# Fitting a Minibinder to the Strands of Holo-[Acyl-Carrier-Protein] Synthase

A methionine lies among the strands of holo-[acyl-carrier-protein] synthase from Alphaproteobacteria, offering its flexible, greasy side chain to a partner. Around it, isoleucines and valines mingle with polar and charged residues. Our 66-residue minibinder meets this surface with a helix and the nearby strands of its own sheet.

Target sequence: MLLVCHINTSHQGRISVIIGIGIDLVECGRFLDWSAFKKQRIFTKKELEYADNDNANSERHLANFWAAREAFLKAIGTGFGDDIAFSDVSVAHNDAGRPELLITGGAKAALKELSGGNVNIHLSITDQSDYCAAMVVIETK

Starting binder: MVSLDLDYRENRDPRAKYKYSAVGRGSIVNKQGKIYEFSLELGSKDKDELKEFAKLVKKVQEQHAQ

A model of the two together, with the target as the first chain:
């Protein structure tokens, strides 16, 4: 999937700069039949625990997490293996149960180089039938 | 308010990764009136699957607009 982004704002009184936008789509069954060992190489312990807590939808949750991670990487214009480990980008849930990106390690360093580090990261995740989609918007504060 | 304007294509090169693609531009206007614009390409070996992808993209655009 190819993603190119740019920004226009028309909000009166304030202008922010979009650093990047990323979108990714993943089959909900992408991780069906993966062993626990394979999943552990890609997903964080917290992500796996979250998915296992809703066992009937476990693979759907993992597909959502993967889509969010890939959308973030596209938003910053890089991928894994550019000093960014799988665990550097993960999905956490706030007290209201909404998904949010947790950015650490090499991913945090890459974001700081791109933006100076003072950004808002917006994440949306949805799924329907056999596919899930995630969208990430990164903009300056 | 969102928009997604895609041009659907068939790639006749047998070496292509995807037989079908949708290429175009999308936009989001959120509640604060801020405009986000982007371009994208979606690829699939199945034309119906590609249209499903476009529906999902619009769905996440709508969530960002809220």
């Amino acid at each position: 999937m190819l993603l190119v982004c740019h920004i226009n704002t028309s909000h009166q009184g304030r202008i922010s700069v979009i650093i990047g936008i990323g979108i990714d789509l993943v089959e909900c069954g992408r991780f069906l039949d993966w062993s626990a060992f394979k999943k552990q190489r890609i997903f964080t312990k917290k992500e796996l625990e979250y998915a296992d807590n809703d066992n009937a939808n476990s693979e759907r949750h993992l597909a959502n997490f993967w889509a969010a991670r890939e959308a973030f990487l596209k938003a910053i214009g890089t991928g894994f293996g550019d000093d960014i480990a799988f665990s550097d980008v993960s999905v956490a849930h706030n007290d209201a149960g909404r998904p949010e990106l947790l950015i650490t390690g090499g991913a945090k360093a890459a974001l700081k180089e791109l933006s100076g580090g003072n950004v808002n990261i917006h994440l949306s995740i949805t799924d329907q039938s056999d596919y899930c989609a995630a969208m990430v918007v990164i903009e300056t504060k | 308010m969102v928009s997604l304007d895609l041009d659907y294509r068939e790639n006749r090169d047998p070496r292509a990764k995807y037989k079908y693609s949708a290429v175009g531009r999308g936009s989001i206007v959120n509640k604060q009136g801020k405009i986000y614009e982007f371009s994208l390409e979606l690829g699939s070996k199945d034309k119906d699957e590609l249209k499903e992808f476009a529906k999902l993209v619009k769905k996440v655009q709508e969530q960002h607009a809220q």

All structures and binding changes here are computed predictions, not laboratory observations.

The methionine is target Met135, and binder residues Ile28, Phe38, Val60 and His64 initially gather around it. In each round, a script makes one or more substitutions in the working design, the best binder so far. Substituted residues always belong to the binder.

## The helix end and its neighboring strand

Round 1. Would one anticipate weaker binding than the starting design's after changing Glu37 to Trp, Gln61 to Arg and His64 to Ser?

Prediction: Yes, much weaker binding is anticipated. His64 rests against target His122, Leu123, Ser124, Met135 and Val137, hydrogen bonding to Ser124 and the Met135 backbone. The other two positions only graze the target. Serine may leave too much of the histidine's space empty, but the variant has no reliable pose, and the three effects cannot be separated.

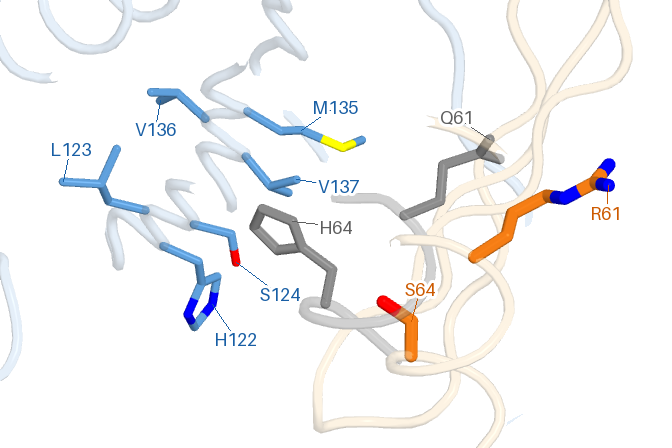
His64 to Ser and Gln61 to Arg, overlaid on the earlier pose near target His122, Ser124 and Met135, with old side chains gray, new ones orange and target residues blue. Only one of the repeated predictions is pictured each time, with dashes for its possible hydrogen bonds; the text follows the consensus of the predictions, so the two can differ.

Round 2. Is binding diminished by Val29 to Glu, Phe53 to Asn and His64 to Asp?

Prediction: Yes, it is diminished. Val29 has no lasting contact, while Phe53 lies against target Leu25 and Tyr131. Aspartate at 64 would bring a charge into a partly greasy site, a plausible cost, though the variant cannot be placed with confidence.

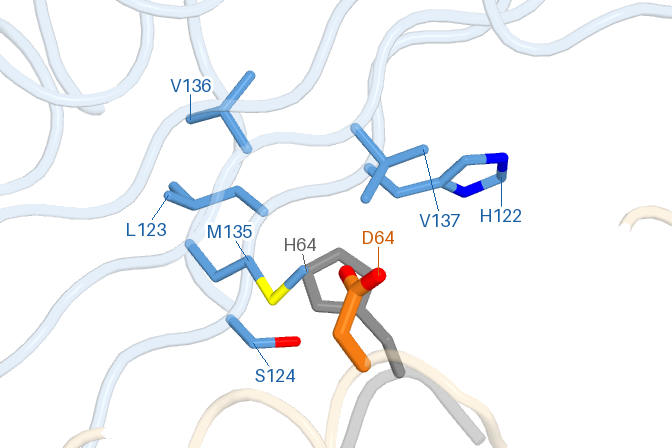
His64 to Asp beside target His122, Ser124, Met135 and Val137.

Round 3. A colleague thinks Phe38 to Met weakens binding. Is that so?

Prediction: Yes, weaker binding is expected. The ring nestles among target Cys5, Ile21, Ile23 and Met135. Methionine is also hydrophobic, so the loss suggests that a broad, rigid shape matters here. No dependable pose emerges to confirm this.

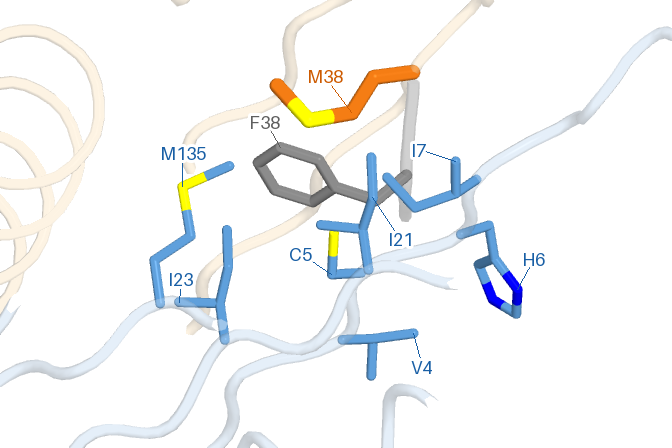
Phe38 to Met among target Cys5, Ile21, Ile23 and Met135.

Round 4. True or false: Tyr36 to Arg, Phe53 to Asn and His64 to Met together favor binding.

Prediction: True, and this variant becomes the working design. Met64 gives up histidine's hydrogen bonds but keeps its neighbors and adds target Val136, as might suit a pliable, nonpolar chain. Asn53 still touches target Leu25 and Tyr131. Arg36 leaves target Ile21, Val137 and Glu139, lying against Ile7 and Ile18 and hydrogen bonding to the latter's backbone.

Elsewhere, binder Leu56 gains contact with target Thr126 and Cys132, while binder Lys34 loses its bonds to target Ser16 and Glu139. The net gain belongs to the trio and could conceal a harmful member.

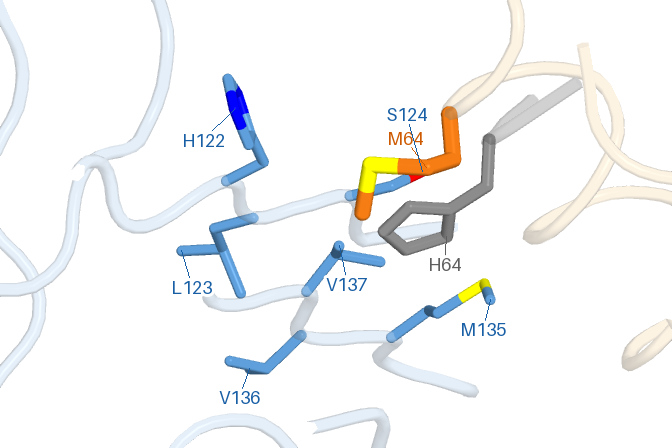
His64 to Met against target His122 to Ser124 and Met135 to Val137.

## Along the pairing strand and across to the helix

Round 5. Do Lys34 to Val and Ser39 to Phe improve complementarity at the interface?

Prediction: No, binding is about the same, and neither is kept. Val34 settles against target Arg14, which lysine only brushes. Position 39 retains its hydrogen bond to target His6. That bond joins two backbones, so it can survive a very different side chain.

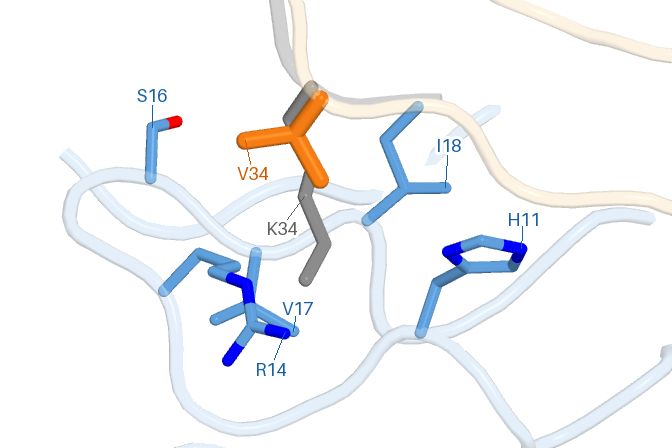
Lys34 to Val near target Arg14, Ser16 and Val17.

Round 6. Would one expect Phe38 to Val, Ser39 to Val and Gln61 to Ser to weaken binding?

Prediction: Yes, weaker binding is expected. Phe38 now contacts target Cys5, Ile7, Ile21 and Met135, whereas the shorter valine scarcely reaches Ile21. Val39 loses the backbone bond to target His6, and Ser61 stays against target Met135. Given round 3, the missing ring is a likely contributor.

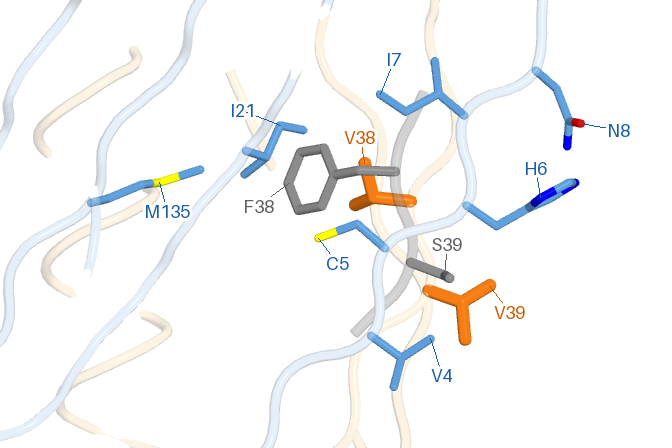
Phe38 to Val and Ser39 to Val near target His6, Ile7, Ile21 and Met135.

Round 7. Is binding diminished when Phe38 to Met is made in the current working design?

Prediction: Yes, it is diminished. Met38 only skims target Ile7, Asn8 and Ile21, and binder Leu56 loses its hold on target Thr126, Cys132 and Ala133. The same substitution has now hurt in two backgrounds, suggesting that the ring fills this hydrophobic patch and perhaps helps seat the helix.

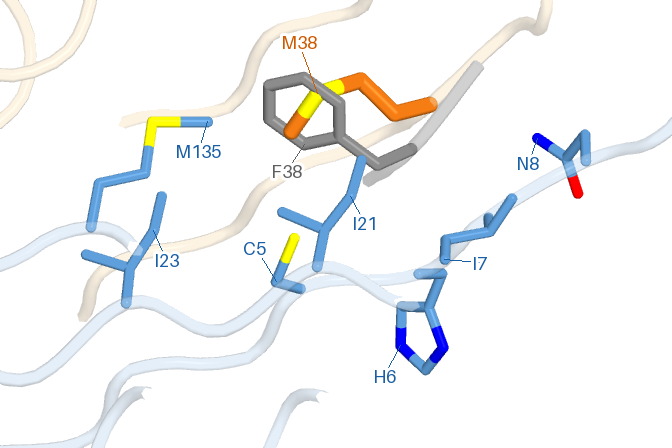
Phe38 to Met beside target Ile7, Asn8, Ile21 and Met135.

Round 8. Is a colleague correct that Lys59 to Thr makes binding poorer?

Prediction: No, binding is comparable, and Lys59 stays. Either side chain leans on target Thr126, so lysine's length and charge seem dispensable. Binder Gln63 loses a hydrogen bond to that same threonine without evident cost.

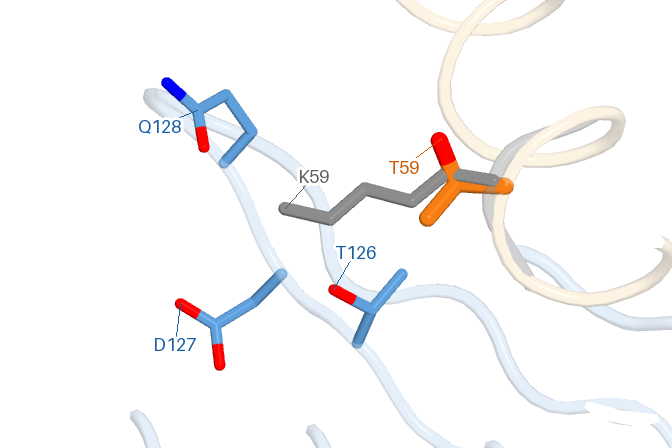
Lys59 to Thr beside target Thr126, Asp127 and Gln128.

## The binder's loop, flanking strands and helix face

Round 9. True or false: Ile28 to Tyr, Gln32 to Met and Asn53 to Leu would favor binding.

Prediction: False; they would disfavor it. Ile28 fits against target Ile18 and Ile21, where a larger tyrosine might be crowded. Gln32 has no stable partner, and Asn53 touches target Leu25 and Tyr131. Without a trustworthy pose for the variant, the cause remains open.

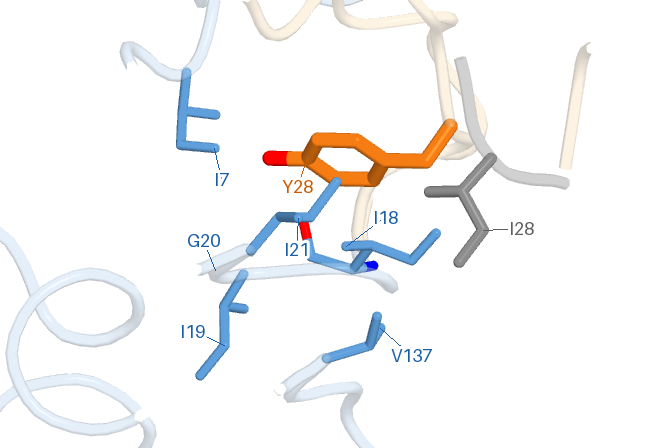
Ile28 to Tyr, overlaid on the earlier pose near target Ile18, Ile21 and Val137.

Round 10. Does Gln32 to Phe improve the fit to the target?

Prediction: No, binding is essentially unchanged, so Gln32 remains. The ring gives this loop position a hydrophobic partner in target Val17, while binder Val57 loses contact with target Ile23. A gain at the rim may simply offset a loss elsewhere.

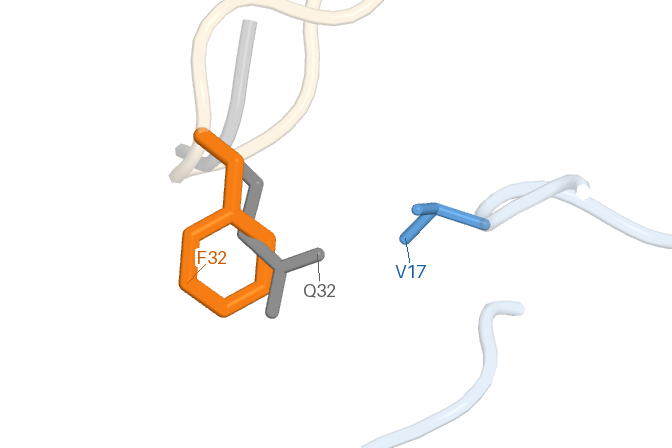
Gln32 to Phe beside target Val17.

Round 11. Would one anticipate poorer binding with Glu37 to Tyr, Asn53 to Tyr and Gln63 to Leu?

Prediction: Yes, far poorer, with no convincing pose. Gln63 hydrogen bonds to target Ser124, Thr126 and the Ile125 backbone, and leucine's side chain cannot make such bonds. That may explain the drop, although Glu37, which pairs backbones with target Asn8, and Asn53, beside target Tyr131, change too.

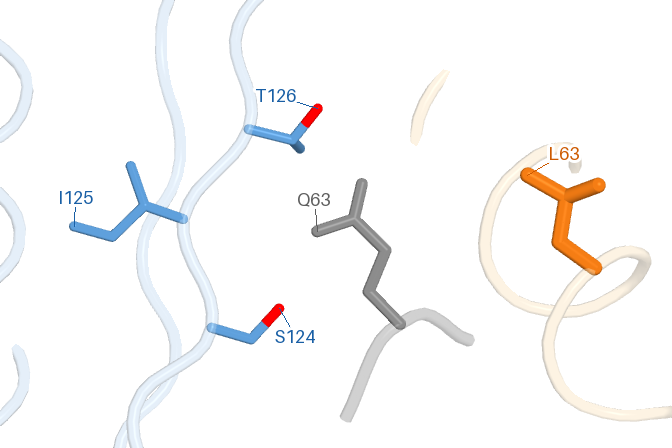
Gln63 to Leu, overlaid on the earlier pose beside target Ser124, Ile125 and Thr126.

Round 12. Is binding diminished by Arg36 to Met, Glu37 to Arg and Leu42 to Val?

Prediction: Yes, it is diminished. Met36 spreads over target Ile7 and Ile18 through Ile21 but lacks arginine's bond to the Ile18 backbone. Arg37 preserves the backbone pairing with target Asn8, while shortening Leu42 loosens its contact with target Leu3. Either loss could outweigh methionine's wider reach.

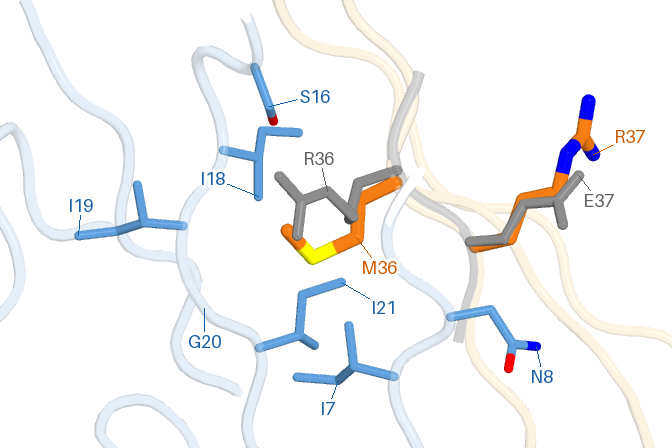
Arg36 to Met and Glu37 to Arg near target Ile7, Asn8, Ile18 and Ile21.

Round 13. A colleague suspects that Asn30 to Thr, Glu49 to Asn and Val60 to Phe weaken binding. Does that hold?

Prediction: Yes, modelled binding falls sharply. Val60 sits snugly between target Ser124 to Thr126 and Ala133 to Met135, where phenylalanine may be too bulky. Asn30 touches target Ile18 and Glu49 hydrogen bonds to target Tyr131, so those changes could also matter. The variant's placement is uncertain.

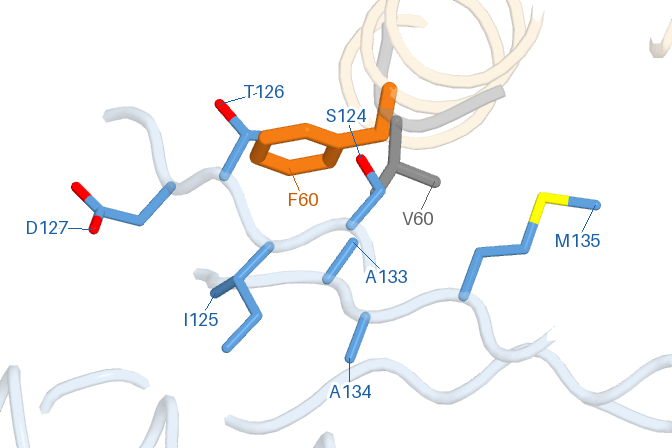
Val60 to Phe, overlaid on the earlier pose among target Ser124, Thr126, Ala133 and Met135.

Round 14. True or false: relative to the working design, Ser39 to Pro and Gln61 to Met favor binding.

Prediction: True, and both are carried forward. Proline, which has no backbone amide hydrogen, loses the bond to target His6 and makes no lasting contact. Met61 lies against target Met135, as glutamine does. The contacts do not explain the gain, though a greasier partner for Met135 or a stiffer binder backbone might.

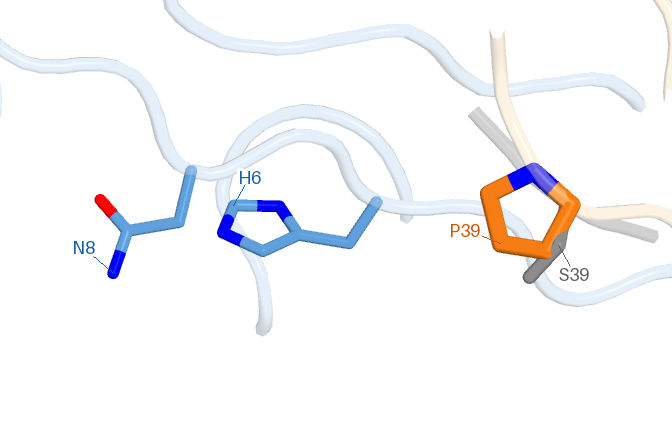
Ser39 to Pro near target His6 and Asn8.

## The two flanks of the site

Round 15. Do Gln32 to Asp and Asn53 to Phe improve complementarity?

Prediction: No, binding stays about level, and the working design stands. Asp32 loses glutamine's faint contacts with target Ser16 and Glu139. The pose shifts, yet Phe53 meets the same target residues as asparagine, Leu25 and Tyr131. This hints that position 53 contributes little to the gain in round 4.

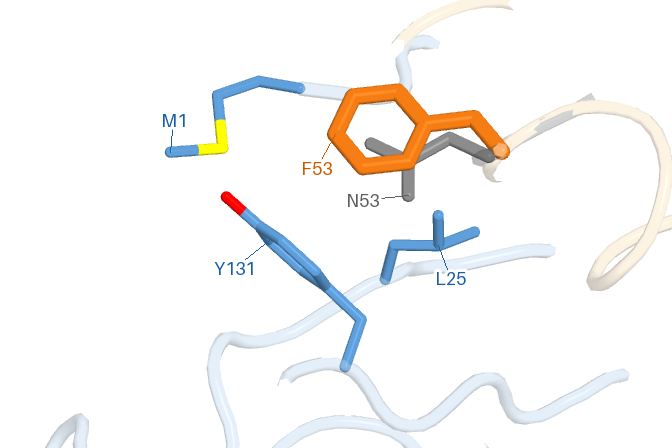
Asn53 to Phe near target Met1, Leu25 and Tyr131.

Round 16. Would one expect the Glu49 to Phe variant to bind less well?

Prediction: Yes, weaker binding is expected. Glu49 sits near the like charge of target Glu27, but it also rests on and hydrogen bonds to target Tyr131. Phenylalanine hardly reaches that tyrosine. The interaction appears to be worth more than relief from the repulsion.

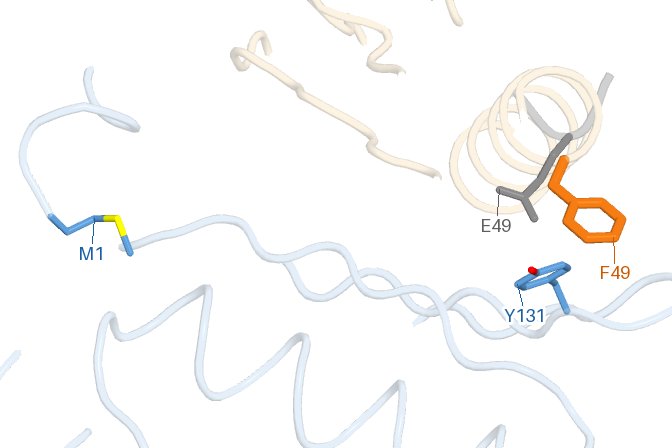
Glu49 to Phe near target Met1 and Tyr131.

Round 17. Is binding diminished by Arg36 to Tyr?

Prediction: No; it is greatly enhanced, and the substitution is kept. Arginine by now rests only on target Ile18. Tyrosine covers target Ile18, Ile21 and Val137 and hydrogen bonds to Glu139, so its ring and hydroxyl seem suited to a greasy patch with an acidic edge. The pose shifts, and binder Lys34 regains its salt bridge to target Glu139, although Met61 leaves target Met135 and Gln63 loses its bond to target Ser124. Since this restores the starting residue, round 4 may have succeeded despite its arginine.

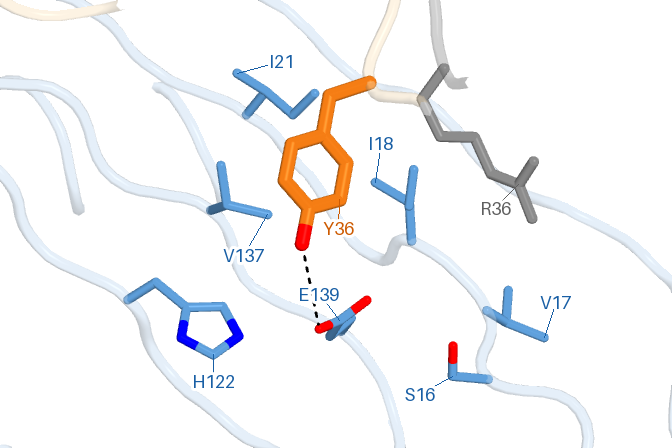
Arg36 to Tyr among target Ile18, Ile21, Val137 and Glu139.

## The whole interface

The best design overall comes from round 17: MVSLDLDYRENRDPRAKYKYSAVGRGSIVNKQGKIYEFPLELGSKDKDELKENAKLVKKVMEQMAQ

It carries Ser39 to Pro, Phe53 to Asn, Gln61 to Met and His64 to Met. Its predicted binding is far better than the starting design's, and its interface is modelled with confidence.

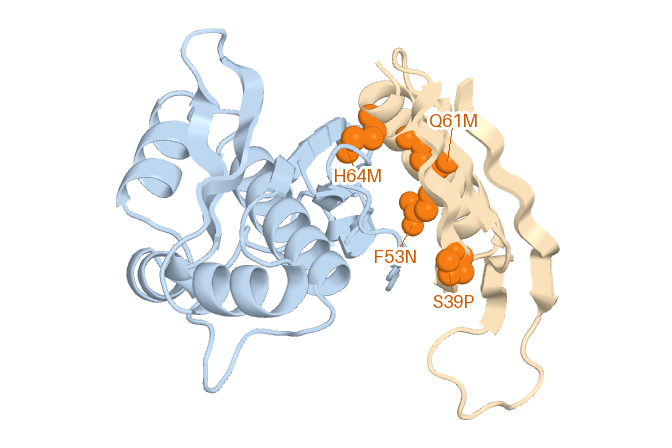
The final complex, with the target pale blue, the binder pale orange and side chains that differ from the start as orange spheres.

On the binder's strand, the predictions favor two aromatic anchors: Phe38 against target Ile21, Ile23 and Met135, and Tyr36 reaching across hydrophobic residues to join Lys34 at target Glu139. On the helix, they favor Glu49 as a hydrogen bonding partner for target Tyr131. Evidence from grouped substitutions also points, less firmly, to a compact Val60, a polar Gln63 and a flexible, nonpolar Met64, while Pro39 and Met61 are favored as a pair.

Binder positions 32, 34 and 59 appear more forgiving, and 53 accepts asparagine or phenylalanine. The predictions argue against giving up either aromatic anchor or trading Glu49 for a greasy ring and, more tentatively, against bulk at 60, a nonpolar residue at 63, or a small polar or acidic one at 64.